Biochemist: Our starting design is an antibody Fv directed at a RelE/ParE family toxin from a type II toxin-antitoxin system of Pseudonocardiaceae.

The target is: MTYSVKVLRPARKVLEKLARAQPKHAEAIEDAIEDLAEEPRPRCGKPLTGVPGVWRIRVGGYRVCYTINDGELLVLVVTISTRDDVYQMLRRYLGQ

The starting Fv is: VH: QVQLQQSGPGLVKPSGTLSLTCAVSGASISSSYLWSWVRQSPGRGLEWIGGIDKDGEPYYSPSLKSRVTMSVDQPKNQFSLHLTSVTAADTAVYYCARFRLLSSYWGQGTLVTVSS VL: DIQLTQSPSSLSVSVGDRVTITCRASQAINKNLAWYQQKPGKAPKLLLYASSMLQSGVPSRFSGSGSGTDFTLTISSLQPEDFATYYCQHLSKRVFFGGGTKVEIK

Co-folded model of the target and the binder:
Amino acid sequence: MTYSVKVLRPARKVLEKLARAQPKHAEAIEDAIEDLAEEPRPRCGKPLTGVPGVWRIRVGGYRVCYTINDGELLVLVVTISTRDDVYQMLRRYLGQ
Amino acid sequence: QVQLQQSGPGLVKPSGTLSLTCAVSGASISSSYLWSWVRQSPGRGLEWIGGIDKDGEPYYSPSLKSRVTMSVDQPKNQFSLHLTSVTAADTAVYYCARFRLLSSYWGQGTLVTVSS
Amino acid sequence: DIQLTQSPSSLSVSVGDRVTITCRASQAINKNLAWYQQKPGKAPKLLLYASSMLQSGVPSRFSGSGSGTDFTLTISSLQPEDFATYYCQHLSKRVFFGGGTKVEIK
């Protein structure tokens, strides 16, 4: 079952910057995001502790945080970050 | 930045073989996927010919499957198209492309004319 | 296999017109439909993905909608640079293109 994948503007901006400055990293992140369309819960993915409904995968030192809506078959990429403060930014995004 | 540069002859004799090569920079063919060939006949739409997935497995359009072969040259970071037994109906602009969910990358296009 | 049927095949329109192009998939594809713009002598350019998501640098007069089998591209007020051919696309392990819609000056 194939999910639709949407990338929120903050994550999209990070990816666009990476594509210009570090194309290998951008390529790997795009690959991982696209793979979520076919498997939104990969073995390398984990639910985030303390942030209900958010998953993450690691790609070459980057963390891709996303939500899964099984009813609408939708993966929504919320943030892409290299830092542990992704948890703080993600909580802010979710209103926690 | 990913760039695709096409090369190959623009004129092919009937019953011959159309051969095109796409050189890739800014990405490794072996570490990513869906490297494709697409053609567009004069005044007609886009036709996907085939592609190579991340496992190196080729997928071909059913209408062209019997005449098409695609290959990868990993040391050169290039992928190629071979279409055999060509006729005038194969005259088209040929593009190599990389299709992504969030982006697409296209070669410059090569007009291939099938004529004696 | 999935077939994408675009309509109309061509439009004759004026600057400022609202343009609507449709794409119908032969089976449900969720929101997994992209739109491309192609100008003569150029490779196609990705305009929208996931039915409705605009690429960076694409003007807000372009919008997309649809899910399942029926999809629409809308240009709210056509500009001179929008005269082009538009294609819908579905991407999976294979690539499927619609037949195209040529938008021409009236």
């Amino acid at each position: 079952m194939t999910y639709s994948v949407k990338v929120l503007r903050p994550a999209r901006k990070v990816l666009e910057k990476l594509a210009r400055a570090q194309p290998k990293h951008a390529e790997a992140i795009e690959d991982a995001i696209e793979d979520l369309a076919e498997e939104p819960r990969p073995r390398c993915g984990k639910p985030l502790t303390g942030v209900p409904g958010v998953w993450r995968i690691r790609v070459g030192g980057y963390r891709v945080c996303y939500t899964i809506n099984d009813g609408e078959l939708l993966v929504l990429v919320v943030t892409i970050s290299t830092r542990d403060d992704v948890y703080q930014m993600l909580r802010r995004y979710l209103g926690q | 930045q990913v760039q695709l540069q096409q090369s190959g002859p623009g004129l092919v004799k009937p019953s011959g073989t159309l051969s095109l090569t796409c050189a890739v920079s800014g990405a490794s063919i072996s570490s990513s996927y869906l490297w494709s060939w697409v053609r567009q006949s004069p005044g007609r739409g886009l036709e996907w010919i085939g592609g190579i997935d991340k496992d190196g497995e080729p997928y071909y359009s059913p209408s062209l499957k019997s005449r098409v072969t695609m290959s990868v040259d990993q040391p050169k970071n290039q992928f190629s198209l071979h279409l055999t037994s060509v006729t005038a109906a194969d005259t088209a602009v040929y593009y190599c492309a990389r299709f992504r969910l969030l982006s697409s990358y296209w070669g410059q296009g090569t007009l291939v004319t099938v004529s004696s | 296999d999935i077939q994408l049927t675009q309509s109309p095949s061509s439009l004759s329109v004026s600057v400022g017109d609202r343009v609507t192009i449709t794409c119908r998939a032969s089976q449900a594809i969720n929101k997994n439909l992209a739109w491309y713009q192609q100008k003569p002598g150029k490779a196609p350019k990705l305009l929208l993905y996931a039915s409705s998501m605009l690429q960076s640098g694409v003007p807000s007069r372009f919008s997309g909608s649809g899910s399942g089998t029926d999809f629409t591209l809308t240009i709210s007020s056509l500009q001179p640079e929008d005269f082009a051919t538009y294609y819908c696309q579905h991407l999976s392990k294979r690539v499927f293109f619609g037949g195209g819609t040529k938008v021409e000056i009236k």

How does it sit?

Structural biologist: All the structures and binding effects here come from computation, with nothing measured experimentally. H: and L: mark the antibody's heavy and light chains, unprefixed residues are the target's, and numbering runs sequentially along each chain.

In CDR-H3, H:Arg98 and H:Arg100 form salt bridges with an acidic helix carrying Glu27, Glu30, Asp31 and Glu34, while H:Leu101 and H:Leu102 rest against Val5 and Val7 on a strand. The light chain follows that strand from Ser4 to Val7 and also reaches the helical residues Arg12 and Glu16.

Biochemist: Does L:M53L, in CDR-L2, weaken or strengthen predicted binding?

Structural biologist: It weakens it greatly. Both side chains lie against Lys6, but with leucine, H:Leu102 and L:Gln55 lose their hydrogen bonds to Arg12, and L:Tyr49 loses its bond to the Val7 backbone. L:Lys31 also ends up near the like-charged Lys6. Branched leucine may fit less easily than flexible methionine and shift its neighbours.

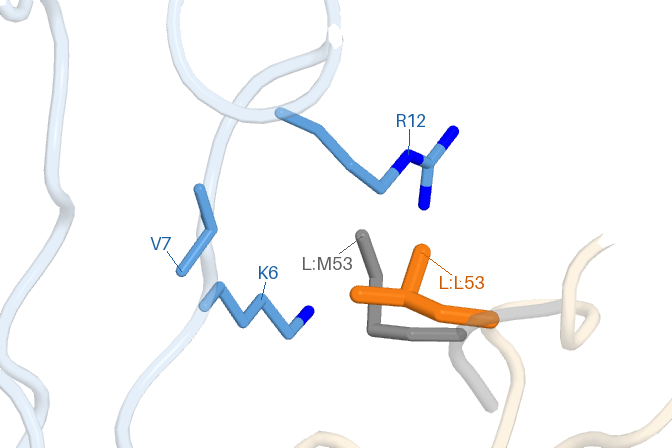
L:M53L with Lys6, Val7 and Arg12, showing the old side chain in gray, the new one in orange and target residues in blue. Only one of the repeated predictions is pictured each time, with dashes for its possible hydrogen bonds; the text follows the consensus of the predictions, so the two can differ.

Biochemist: Tell me whether L:N30Y, in CDR-L1, leaves binding better or worse than at the start.

Structural biologist: Worse, by prediction. Asparagine hydrogen-bonds to Ser4 and the Leu73 backbone, whereas tyrosine simply leans on Leu73. That packing apparently cannot replace the polar contacts, so asparagine stays.

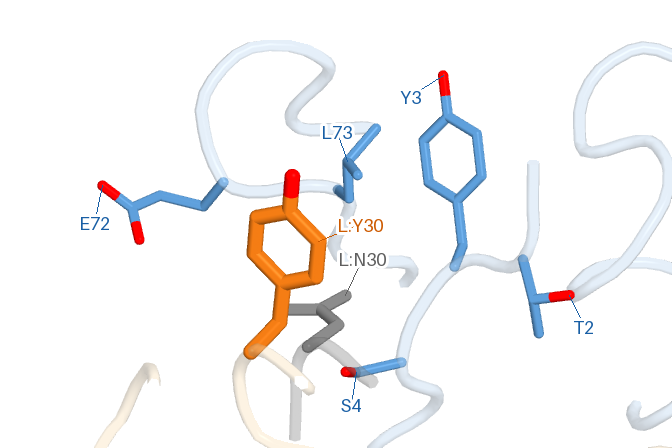
L:N30Y with target residues including Ser4, Glu72 and Leu73.

Biochemist: Does the neighbouring L:K31Y variant show enhanced affinity?

Structural biologist: Yes, predicted affinity is enhanced. Lysine offers just a backbone hydrogen bond to Ser4. Tyrosine keeps it, lays its ring against Ser4, Lys6 and Leu74, and hydrogen-bonds to Glu72. L:Asn30 also gains a bond to the Glu72 backbone. A broad ring with a polar tip seems to suit this surface, and removing a positive charge near Lys6 may help. This becomes the best design so far.

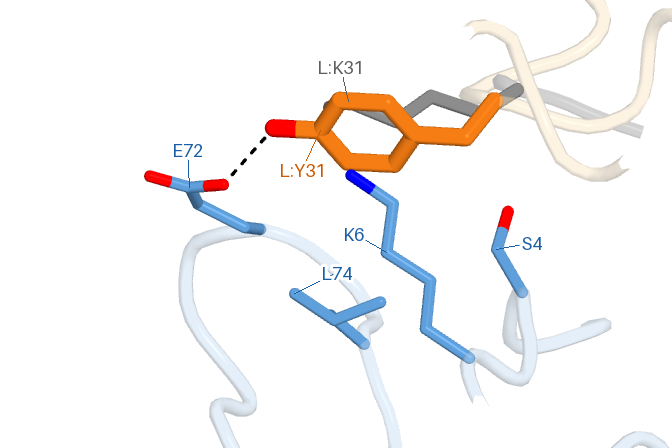
L:K31Y with Ser4, Lys6, Glu72 and Leu74.

Biochemist: On that background, does H:Y59N weaken or strengthen binding?

Structural biologist: Neither; computed binding is steady. This CDR-H2 position makes no lasting target contact with either residue, and the change is not kept.

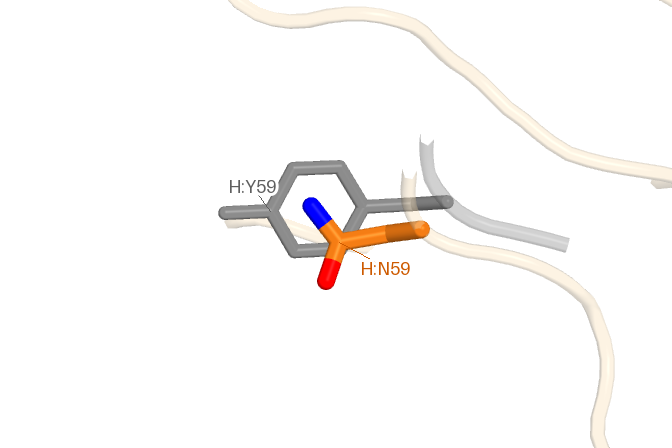
H:Y59N, with no target residue close enough to be drawn.

Biochemist: Is binding better or worse with the framework change L:Y49F?

Structural biologist: It is predicted to be worse. Tyrosine hydrogen-bonds to the Val7 backbone, while phenylalanine, lacking the hydroxyl, only grazes Arg12. L:Ala50 also loses its contact with Lys6. The hydroxyl probably helps hold this region against the strand, and tyrosine stays.

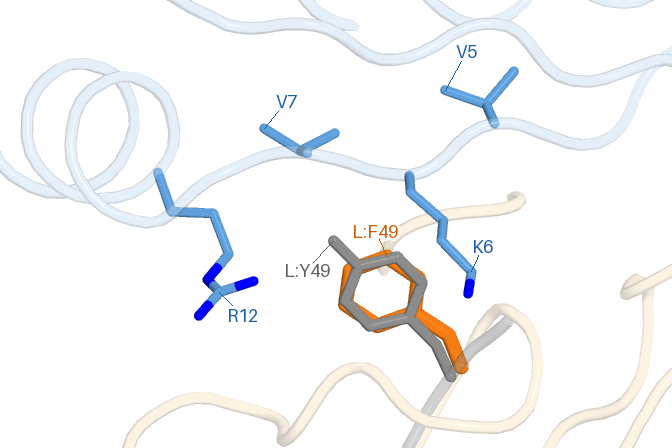
L:Y49F with Val5, Lys6, Val7 and Arg12.

Biochemist: Does L:S52D enhance affinity over the best design so far?

Structural biologist: Yes, modelled affinity rises. This CDR-L2 serine hardly reaches Lys6, but aspartate forms a salt bridge with it. Neighbouring residues already press against that lysine, and a carboxylate plausibly adds a partner for its charge. The best design so far now carries L:K31Y and L:S52D.

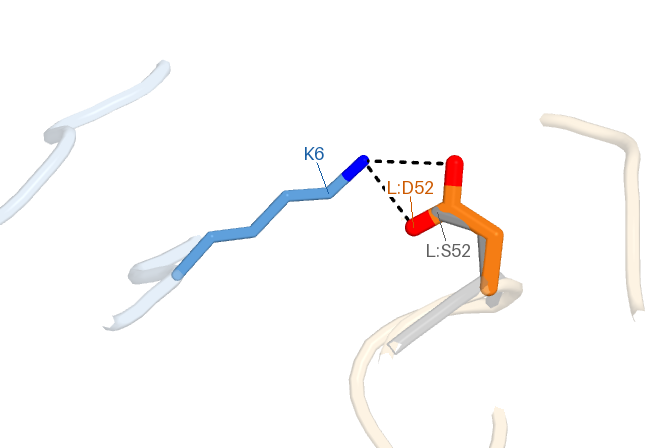
L:S52D with the target's Lys6.

Biochemist: Does H:K54P, in CDR-H2, weaken or strengthen binding?

Structural biologist: Neither; predicted binding holds level. Lysine's salt bridge to Asp35 disappears, and proline makes no stable contact in its place. That bridge may contribute little, as is common for charge pairs exposed to water. The change is not carried forward.

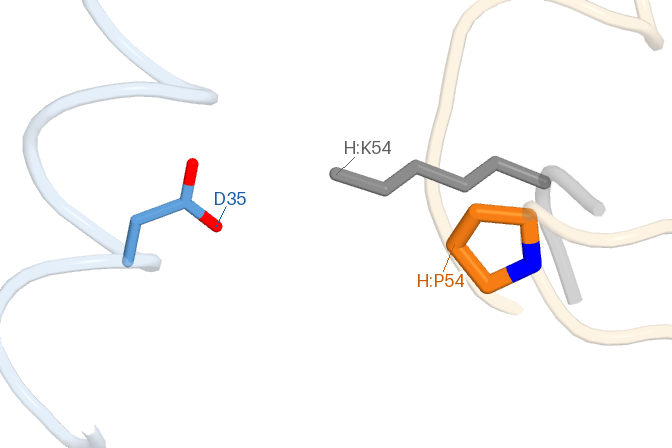
H:K54P with the target's Asp35.

Biochemist: Tell me whether H:S32Y, in CDR-H1, leaves binding better or worse.

Structural biologist: Neither; it looks about equal in the model. Serine skims Asp31 and tyrosine packs against it, but a ring may gain little beside a carboxylate. Serine stays.

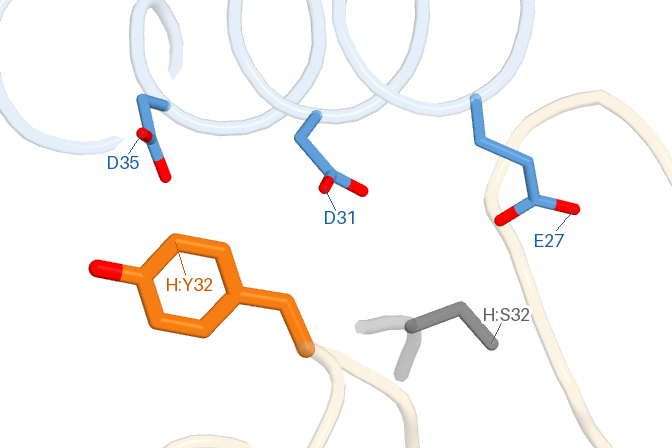
H:S32Y with Glu27, Asp31 and Asp35.

Biochemist: Does the H:K54M variant show enhanced affinity?

Structural biologist: No, expected affinity is comparable. Like proline, methionine gives up the Asp35 salt bridge and finds no regular partner, which again suggests that the bridge is dispensable. The design retains lysine.

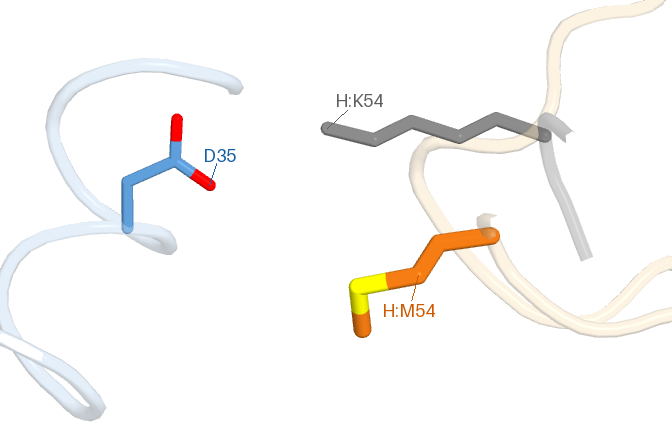
H:K54M with the target's Asp35.

Biochemist: Does H:L102D, in CDR-H3, weaken or strengthen binding?

Structural biologist: It sharply weakens predicted binding. In the best design so far, leucine nestles against Val7 and Arg12, and its backbone hydrogen-bonds to Arg12. Aspartate trades these contacts for a salt bridge to Arg12, but sits near the negative Glu30 and Glu34. The hydrogen bonds from L:Asn30 to Ser4 and L:Gln55 to Arg12 go too. Lost packing and charge repulsion probably outweigh the new bridge, and leucine stays.

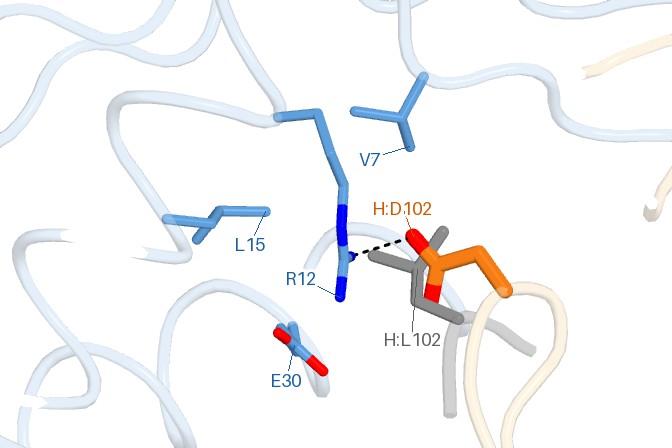
H:L102D with Val7, Arg12, Leu15 and Glu30.

Biochemist: With L:Asp52 now present, does L:Y49F leave binding better or worse?

Structural biologist: Worse again, as computed, so it is dropped. The bond to the Val7 backbone is gone, and phenylalanine merely brushes Val5. H:Leu101 also loses its packing with Val5, and H:Leu102 its packing and hydrogen bond with Arg12. The tyrosine may therefore help seat CDR-H3 as well.

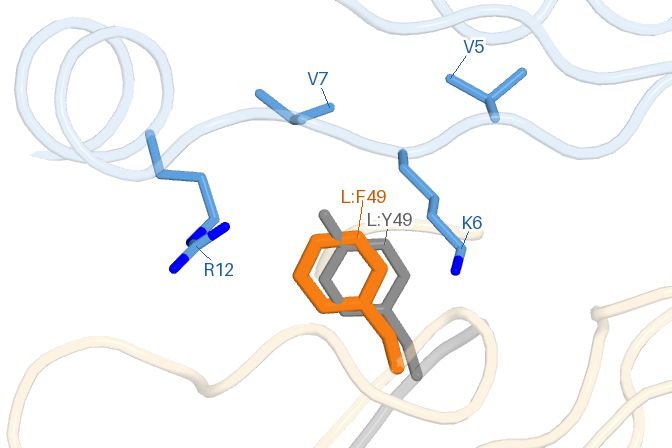
L:Y49F with the target's Val5, Lys6, Val7 and Arg12.

Biochemist: Does L:Y49R enhance affinity over the best design so far?

Structural biologist: No, predicted affinity is diminished. Arginine can donate hydrogen bonds, yet it neither replaces the bond to Val7 nor settles on another target residue. L:Met53 gains contact with Val7 and Arg12, but H:Leu102 loses its bond to Arg12, and L:Asn30 its bonds to Ser4 and the Glu72 backbone. The position seems to need a donor placed just where tyrosine holds it, and tyrosine remains.

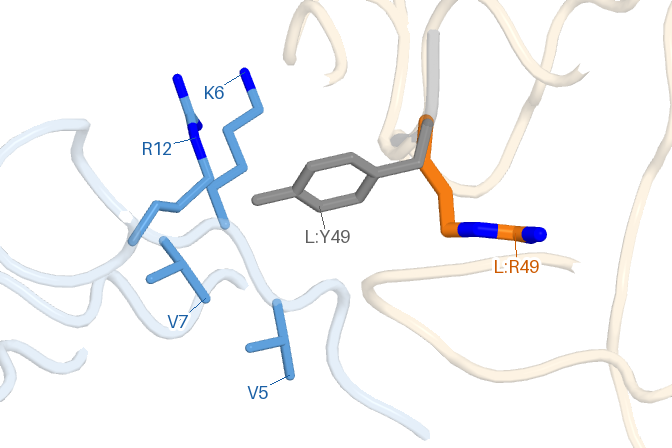
L:Y49R with Val5, Lys6, Val7 and Arg12.

Biochemist: Does H:S31T, in CDR-H1, weaken or strengthen binding?

Structural biologist: Neither; modelled binding is steady. Serine makes only glancing contact with Glu27, and threonine has no persistent contact, so little seems to be at stake. The change is set aside.

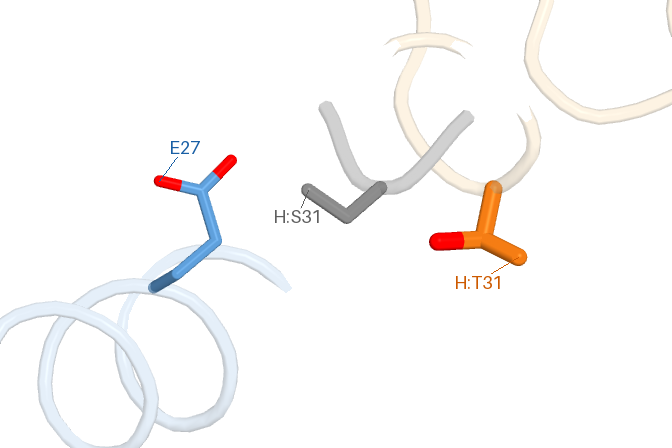
H:S31T with the target's Glu27.

Biochemist: Tell me whether H:L101W, in CDR-H3, leaves binding better or worse.

Structural biologist: Worse, in the prediction. Leucine sits against Val5 and Glu34. Tryptophan keeps the packing and backbone hydrogen bond with Glu34, but touches Thr2 and Ala37 instead of Val5, while H:Leu102 stops packing against Arg12. The indole may be too bulky for leucine's place, so leucine is retained.

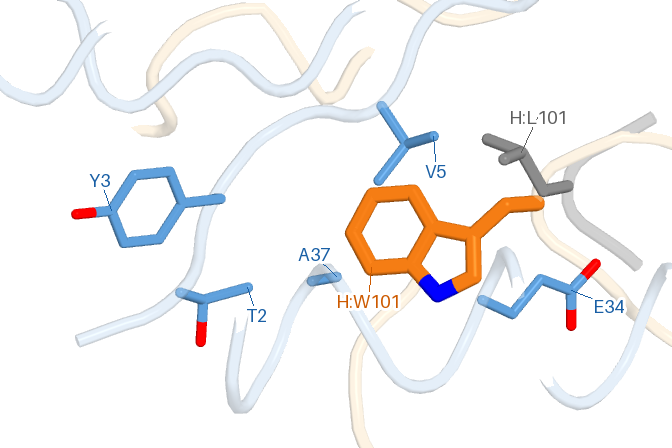
H:L101W with Thr2, Tyr3, Val5, Glu34 and Ala37.

Biochemist: Does the H:S32G variant show enhanced affinity?

Structural biologist: No, computed affinity is comparable, and the change is not kept. Glycine loses serine's faint contact with Asp31. Together with the tyrosine variant, this suggests that side-chain size matters little here.

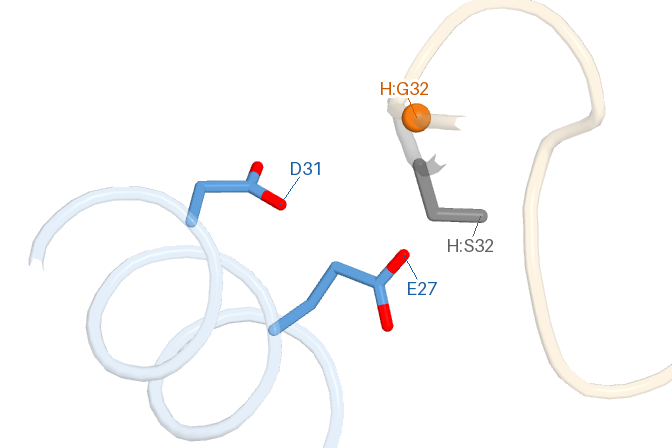
H:S32G with Glu27 and Asp31.

Biochemist: Does H:Y33K, also in CDR-H1, weaken or strengthen binding?

Structural biologist: Neither; predicted binding is about the same, so tyrosine stays. Tyrosine scarcely meets Glu34, whereas lysine lies along it, forms salt bridges with Glu34 and Asp35, and hydrogen-bonds to the Asp31 backbone. The contacts don't explain why this brings no gain.

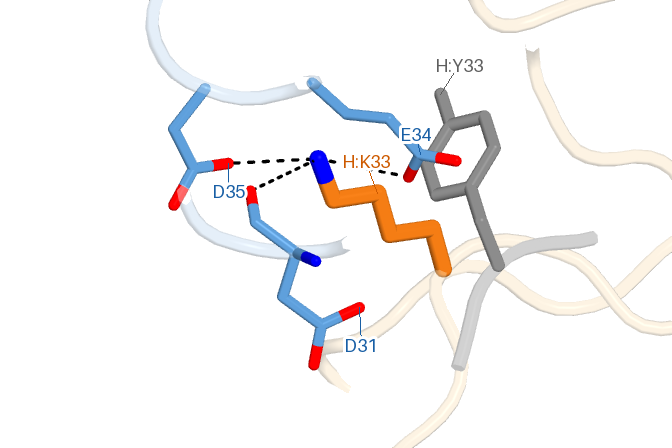
H:Y33K with Asp31, Glu34 and Asp35.

Biochemist: Which design is best overall?

Structural biologist: The one combining L:K31Y and L:S52D, which is predicted to bind far better than the start and has a confidently modelled interface.

Its sequence is: VH: QVQLQQSGPGLVKPSGTLSLTCAVSGASISSSYLWSWVRQSPGRGLEWIGGIDKDGEPYYSPSLKSRVTMSVDQPKNQFSLHLTSVTAADTAVYYCARFRLLSSYWGQGTLVTVSS VL: DIQLTQSPSSLSVSVGDRVTITCRASQAINYNLAWYQQKPGKAPKLLLYASDMLQSGVPSRFSGSGSGTDFTLTISSLQPEDFATYYCQHLSKRVFFGGGTKVEIK

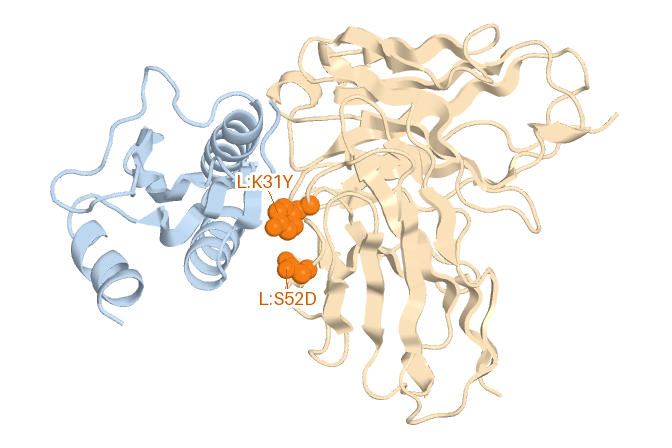
The whole final complex, with the target in pale blue, the binder in pale orange and the side chains changed by L:K31Y and L:S52D as orange spheres.

Biochemist: So what does this target want from a binder?

Structural biologist: The predictions favor a close fit along the strand from Ser4 to Val7. In the light chain, that means a small hydrogen-bonding residue at L:Asn30, a ring with a polar tip at L:Tyr31, and the hydroxyl of L:Tyr49 reaching the Val7 backbone. Around Lys6, they favor the negative charge of L:Asp52 and the flexible chain of L:Met53. In CDR-H3, they favor the medium-sized hydrophobic H:Leu101 and H:Leu102 against Val5 and Val7.

H:Arg98 and H:Arg100 still pair with the acidic helix, though no variant tests their contribution. Adding or removing salt bridges to that helix from CDR-H1 or CDR-H2 makes little predicted difference.

The predictions argue against tryptophan in place of H:Leu101, aspartate for H:Leu102, leucine for L:Met53, and changes that sacrifice the hydrogen bonds from L:Asn30 or L:Tyr49 to the target's backbone.